# Nanobody mutations against a phosphopantetheine attachment site

Target, a phosphopantetheine attachment site from Streptosporangiales: MPEPATGVFTLEDLRSMLRVDDADELTESTVDKEFEYLGYDSLAKYELISQLVRRHGIQISEETMVHLHTPRQAIDHINSLLAAASDNAVRS

Starting nanobody, numbered sequentially rather than by an antibody scheme: QVQLQESGGGLVQAGGSLRLSCAASGNTSGLFSYGWYRQAPGKEREFVAAIFSSGNTSYADSVKGRFTISRDNAKNTVYLQMNSLKPEDTAVYYCASLSTGYWGQGTQVTVSS

Co-folded model of the target and the binder:
Amino acid sequence: MPEPATGVFTLEDLRSMLRVDDADELTESTVDKEFEYLGYDSLAKYELISQLVRRHGIQISEETMVHLHTPRQAIDHINSLLAAASDNAVRS
Amino acid sequence: QVQLQESGGGLVQAGGSLRLSCAASGNTSGLFSYGWYRQAPGKEREFVAAIFSSGNTSYADSVKGRFTISRDNAKNTVYLQMNSLKPEDTAVYYCASLSTGYWGQGTQVTVSS
Repeated sequence: MPEPATGVFTLEDLRSMLRVDDADELTESTVDKEFEYLGYDSLAKYELISQLVRRHGIQISEETMVHLHTPRQAIDHINSLLAAASDNAVRS
Repeated sequence: QVQLQESGGGLVQAGGSLRLSCAASGNTSGLFSYGWYRQAPGKEREFVAAIFSSGNTSYADSVKGRFTISRDNAKNTVYLQMNSLKPEDTAVYYCASLSTGYWGQGTQVTVSS
């Protein structure tokens, strides 16, 4: 089966970008726990942001980054940026 | 396992309306944000609308003011109300769970001029 089109960011995508051997597993049941509670520190969050630039061409503002406390918040925000980027790409 | 099933597609005259439904079944505990996408023959699939866990929504510029995404969490169903339809809205419409990457099979919408 061919892969779906790009522009969707899943919990599994987040798990793959936040590779941490000793952290609690990111799952549907932990999606509302804060990253720090799950064992992800600021370095892990900055690495996530770096990967998002490389893989999807999107950037997260400093103000927004301060407010991305949980996996749910991150997934929703990333998908909102991908939706906006898809619309801009059509116009560019 | 999650299954997404679209319904409500069909043939409609320009200026008309259709309401699409996307019913989620199976283990729906991880489903918290959804999107609608569409693909016309020979074209790339494009974003139409999204609804996030916050209740916030996003729309492609080409459908703003004409299409409305909504959800009924008790029924695990997402809707796309399409008003003032144009021939360029003709496409297969797909529902997607953004948080899990599951996609429906698609429903055909054809808008005749």

Every structure and binding label here comes from prediction, not measurement.

## Design 1: F32D

annotation // F32D // probably a worse binder. In the parent sequence, F32 of CDR1 rests against target V31, R72, I75 and D76. With aspartate, no reliable bound arrangement emerges. Losing the ring and bringing a negative charge toward D76 may both contribute.

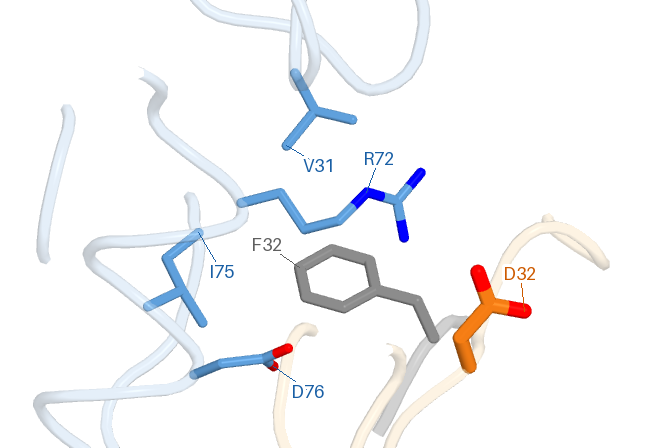
F32D overlaid on the parent pose, with the old side chain gray, the new one orange and target V31, R72, I75 and D76 blue. The close-ups each come from a single predicted structure, whose polar contacts are dashed; some don't hold up in repeat predictions, and the text doesn't count them.

## Design 2: S29A

Our model estimates that S29A leaves binding about the same. Serine and alanine at this CDR1 position both just graze target E28, so the hydroxyl appears to add little. The parent sequence keeps S29.

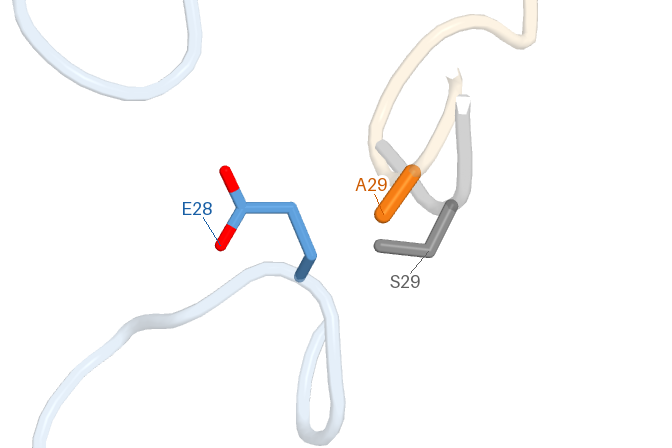
S29A beside target E28.

## Design 3: F32Y

The F32Y change is predicted to hurt binding. Tyrosine adds only a hydroxyl to the ring that meets target V31, R72, I75 and D76, yet the binder's placement becomes uncertain. The hydroxyl may be hard to accommodate in this partly nonpolar patch.

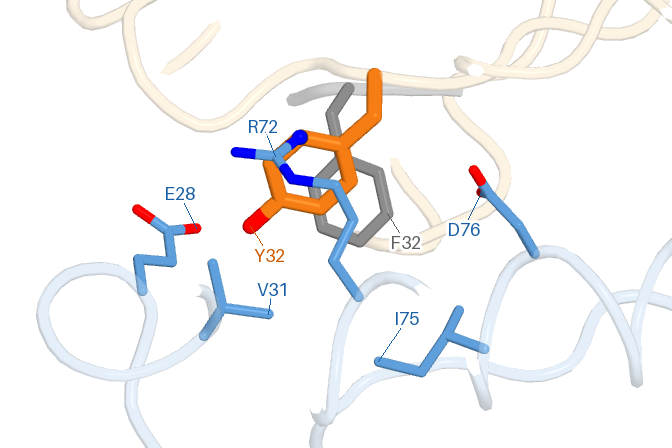
F32Y with target E28, V31, R72, I75 and D76.

## Design 4: F32W

Annotation for F32W: predicted to be affinity-enhancing. Tryptophan retains the packing against target V31, R72 and I75 and forms a hydrogen bond to D76, which phenylalanine only leans on. The indole likely suits this mixed surface because it combines a broad nonpolar face with an NH donor. F32W enters the parent sequence.

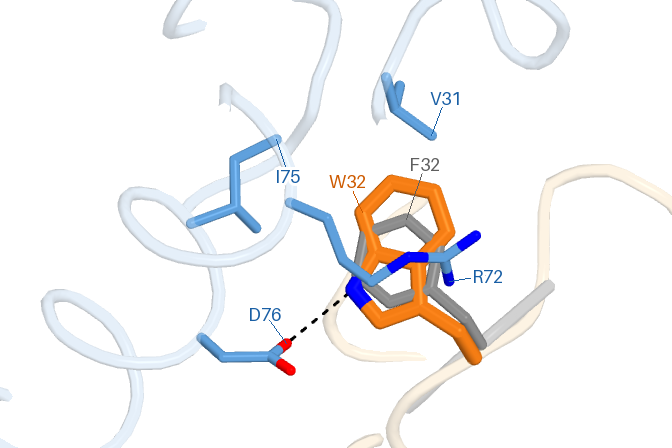
F32W with target V31, R72, I75 and D76.

## Design 5: S99N

Relative to the parent sequence, S99N makes the nanobody a better predicted binder of the target. Both residues at this CDR3 position form a backbone-to-backbone hydrogen bond with target L11, so the contacts do not explain the gain. The parent sequence now carries F32W+S99N.

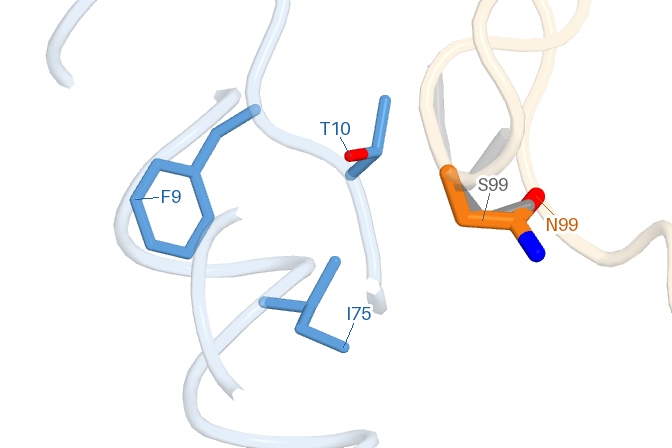
S99N with target F9, T10 and I75.

## Design 6: W32K

Here is the call for W32K: predicted binding is sharply down. The parent's indole covers target V31, R72 and I75 and bonds to D76, whereas the lysine variant cannot be placed with confidence. Lysine could in principle pair with D76, but it lacks a flat face and may be repelled by R72.

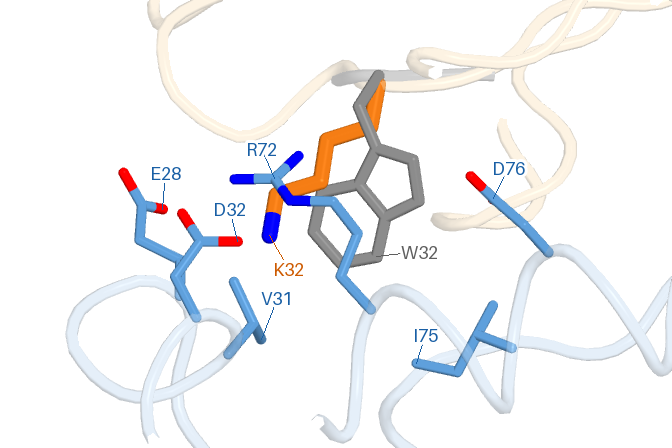
W32K overlaid on the parent pose, with target E28, V31, D32, R72, I75 and D76.

## Design 7: N99L

annotation // N99L // probably a much worse binder. Leucine keeps the backbone bond to target L11 and adds packing against L11 and E28. Elsewhere, binder S33 gains a hydrogen bond to target D76, and binder W103 meets target V8. These additions do not account for the loss, though a nonpolar side chain beside acidic E28 may be a poor exchange for an amide.

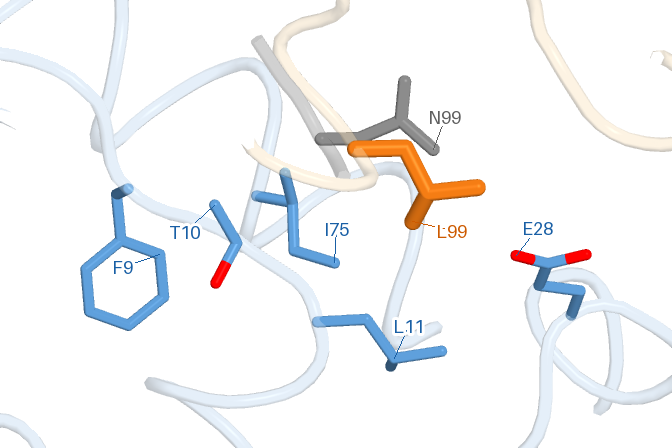
N99L with target F9, T10, L11, E28 and I75.

## Design 8: W32M

Our model estimates that W32M greatly diminishes binding. No dependable pose remains to replace tryptophan's contacts with target V31, R72, I75 and D76. Methionine is nonpolar but flexible, and its side chain has no donor for D76, suggesting that hydrophobicity alone is insufficient here.

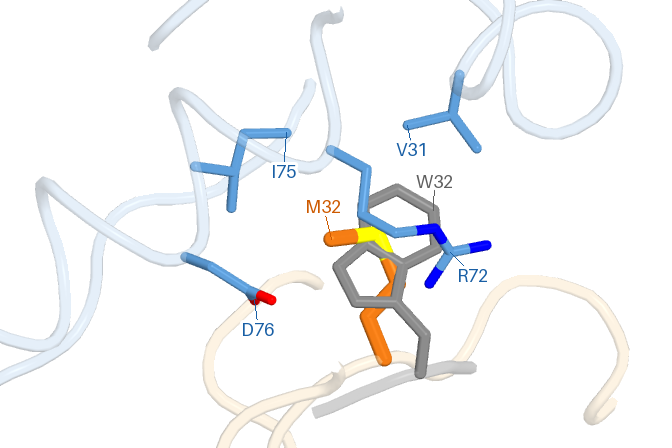
W32M with target V31, R72, I75 and D76.

## Design 9: W32Y

The W32Y change is expected to hurt binding badly. In this background tyrosine does settle against target V31, R72 and D76, but position 32 loses its I75 contact and its hydrogen bond to D76. Binder S33 bonds to D76 instead, apparently without compensating. Tyrosine has now fallen short of both phenylalanine and tryptophan.

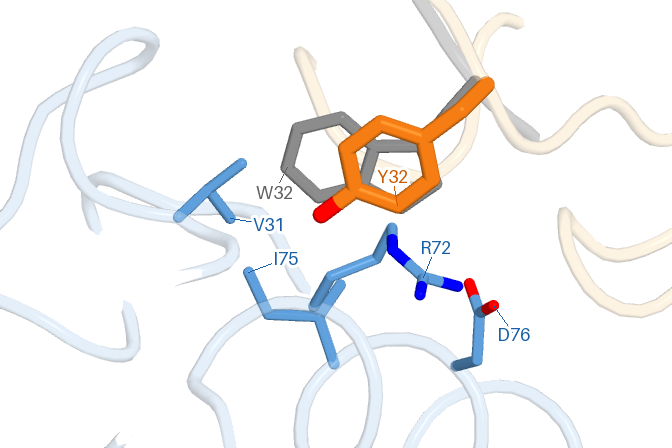
W32Y with target V31, R72, I75 and D76.

## Design 10: S29R

Annotation for S29R: predicted to be roughly affinity-neutral. Serine only brushes target E28, and arginine makes no lasting contact despite its complementary charge. A flexible side chain at the rim of the interface may simply stay in solvent. S29 is retained.

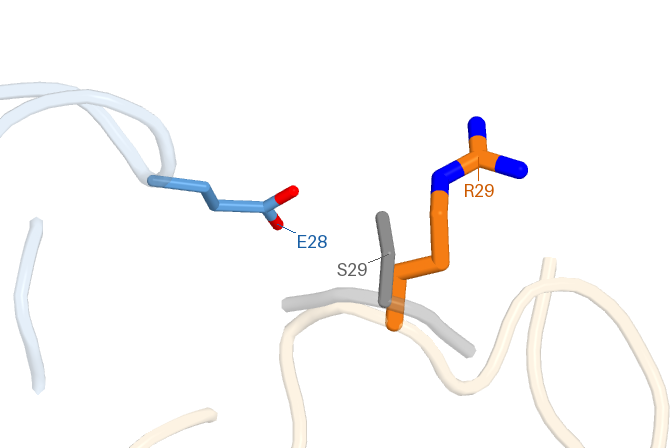
S29R beside target E28.

## Design 11: N99Y

Relative to the parent sequence, N99Y makes the nanobody a far poorer predicted binder. The backbone bond to target L11 survives, and tyrosine reaches target V31 and I75. However, the pose shifts, and binder W32 loses its packing against V31, R72 and I75. The two rings seem to compete for one patch. New contacts from binder S33 to target D76 and binder W103 to target V8 do not rescue the design.

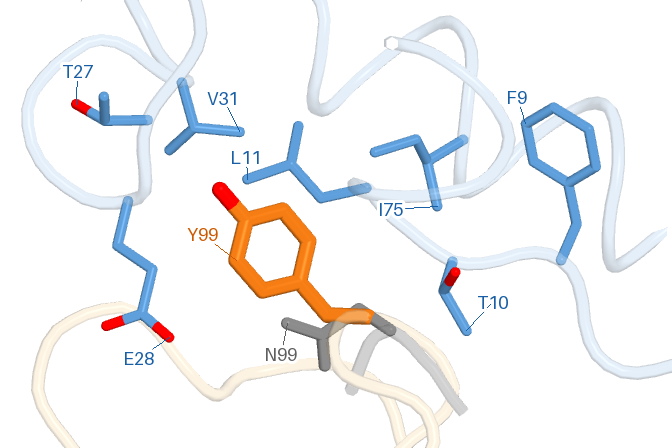
N99Y with target F9, T10, L11, T27, E28, V31 and I75.

## Design 12: F52H

Here is the call for F52H: computed binding is steeply down. F52 in CDR2 lies across the helical target residues D76, N79 and S80, while histidine leaves the complex without a trustworthy pose. Although those target residues are polar, the smaller, more polar ring probably covers their surface less well.

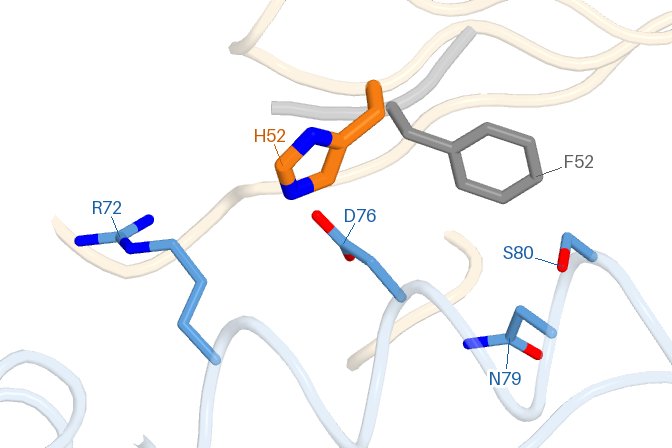
F52H overlaid on the parent pose, with target R72, D76, N79 and S80.

## Design 13: W32I

annotation // W32I // probably a far worse binder. Tryptophan's fit against target V31, R72, I75 and D76 gives way to an uncertain pose. Short, branched isoleucine likely cannot span the patch, and its side chain cannot hydrogen-bond to D76.

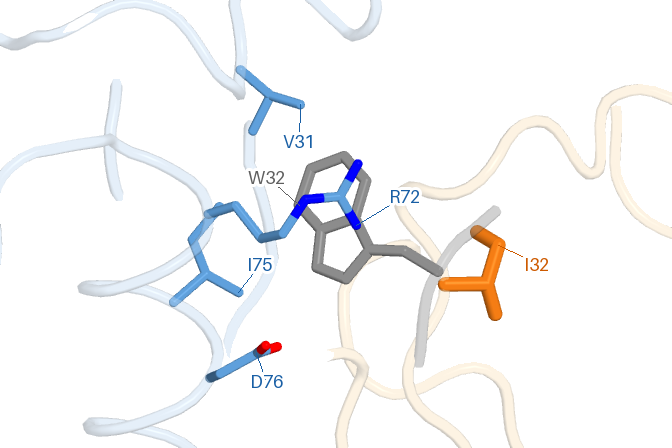
W32I with target V31, R72, I75 and D76.

## Design 14: T100I

Our model estimates that T100I diminishes binding. This CDR3 position makes only glancing contact with target T10 before and after the mutation, so the contacts offer no explanation. Threonine's hydroxyl may matter to the loop's shape or hydration.

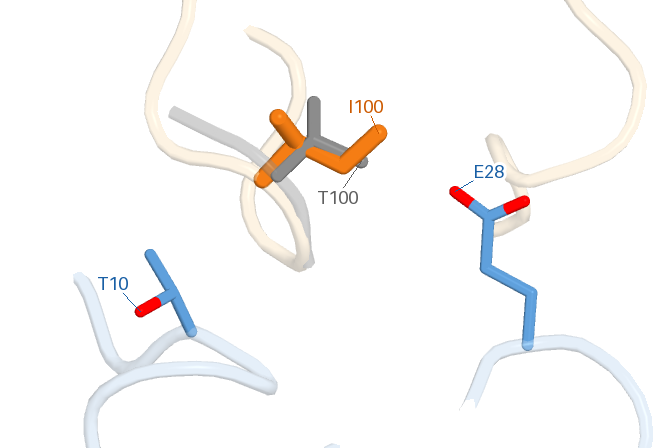
T100I with target T10 and E28.

## Design 15: Y59D

The Y59D change is predicted to be about neutral for binding. Y59 in CDR2 just reaches target D87, and aspartate has no persistent partner. The shorter side chain is presumably too distant for the like charges to matter. The parent sequence keeps Y59.

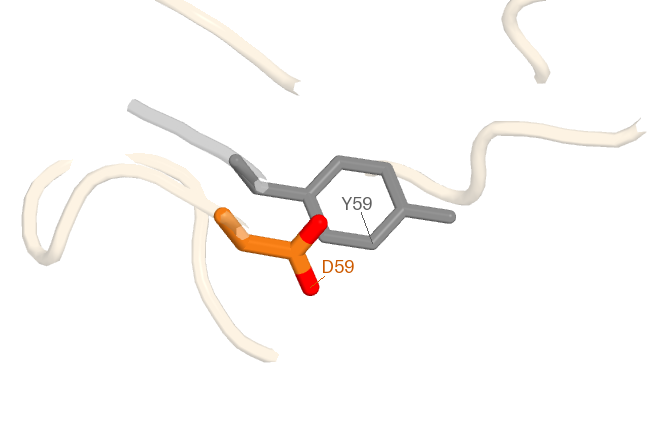
Y59D, with no target residue near enough to draw.

## Design 16: W32H

Annotation for W32H: strongly affinity-reducing in the prediction. Histidine touches and hydrogen-bonds to target R72, but gives up V31, I75 and the bond to D76, which binder S33 again picks up. The small ring appears to offer polar chemistry without the indole's nonpolar coverage.

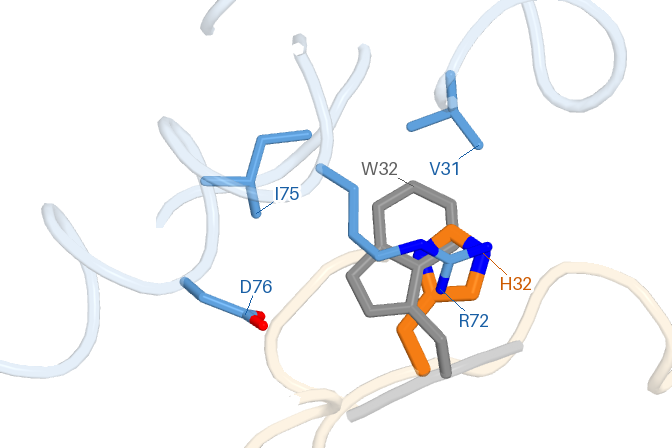
W32H with target V31, R72, I75 and D76.

## Design 17: Y59R

Relative to the parent sequence, Y59R gives a roughly equivalent predicted binder. Tyrosine's faint contact with target D87 disappears, and arginine forms no stable salt bridge in its place. With either charge tolerated, position 59 looks peripheral. The mutation is not carried forward.

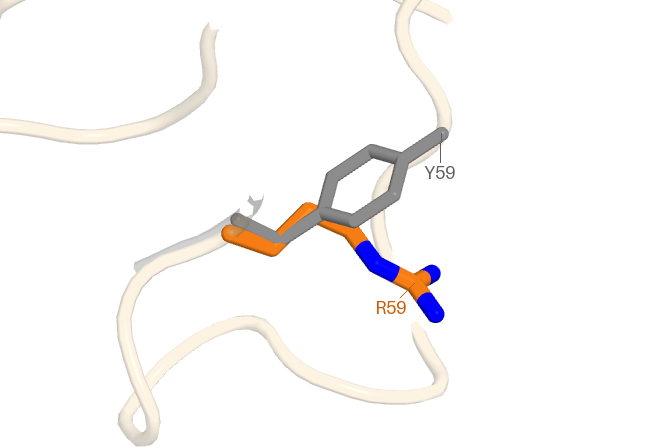
Y59R, with no target residue within drawing distance.

## Design 18: G101K

Here is the call for G101K: modelled binding is down by a wide margin. G101 in CDR3 skims target V8 and T10. Lysine presses against both and forms a salt bridge with target D13, while binder S33 bonds to target D76. These favorable-looking contacts leave the drop unexplained. The loop may depend on glycine's small size or backbone freedom.

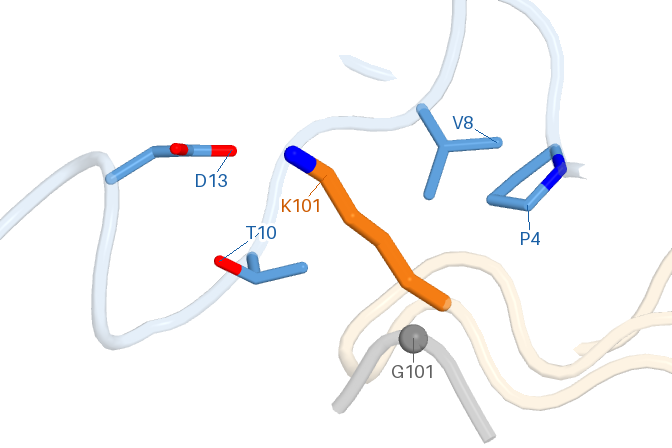
G101K with target P4, V8, T10 and D13.

## Design 19: S53F

annotation // S53F // probably a better binder. S53 in CDR2 hydrogen-bonds to target D76 through both backbone and side chain. Phenylalanine keeps the backbone bond and trades the other for packing against target R72. Aromatic rings sit well along arginine's long chain and flat charged group, which plausibly outweighs the lost bond. S53F is kept.

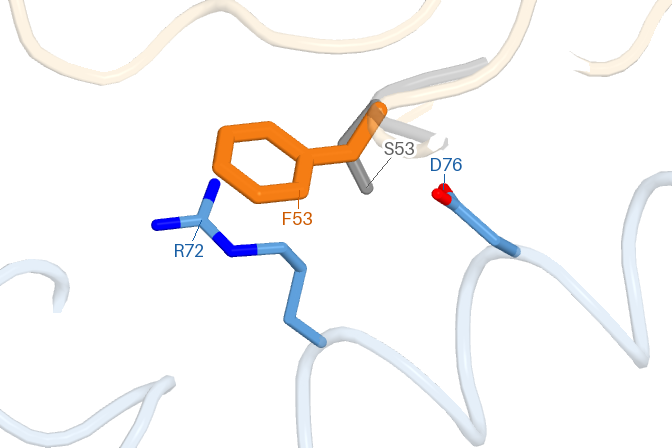
S53F with target R72 and D76.

## The final design and what the target favors

The best design is F32W+S99N+S53F, with a confidently modelled interface and far better predicted binding than the starting nanobody.

Final sequence: QVQLQESGGGLVQAGGSLRLSCAASGNTSGLWSYGWYRQAPGKEREFVAAIFFSGNTSYADSVKGRFTISRDNAKNTVYLQMNSLKPEDTAVYYCASLNTGYWGQGTQVTVSS

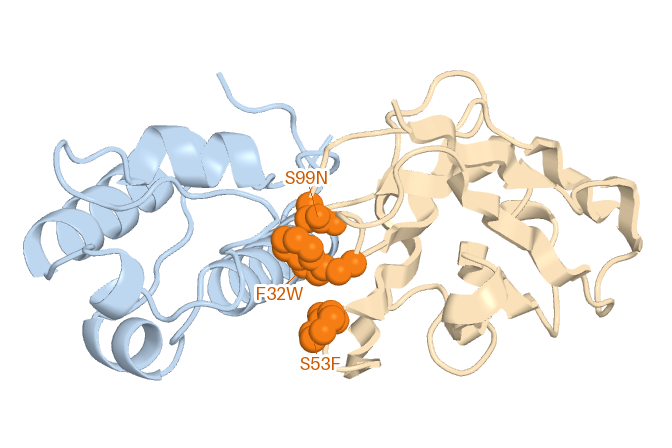
The whole final complex, with the target pale blue, the binder pale orange and the side chains of F32W+S99N+S53F as orange spheres.

The predictions favor aromatic side chains against the helical target surface from R72 to S80. Binder position 32 does best with tryptophan, which covers target V31, R72 and I75 while hydrogen-bonding to D76. The charged, aliphatic and smaller aromatic residues tried there all fall short. Phenylalanine is preferred over histidine at binder position 52 and over serine at 53. Binder L98 and F47 extend the interface to target N79 and A83, respectively, though neither is varied.

In CDR3, the predictions favor asparagine at position 99, whose backbone bonds to target L11, followed by threonine at 100 and glycine at 101. The bulkier replacements tried for these three are best avoided: they lower predicted binding even when they add packing or a salt bridge, and tyrosine at 99 also costs W32 its packing. Binder positions 29 and 59 tolerate the mutations tried, but gain nothing from a charge opposite to that of the nearby target residue.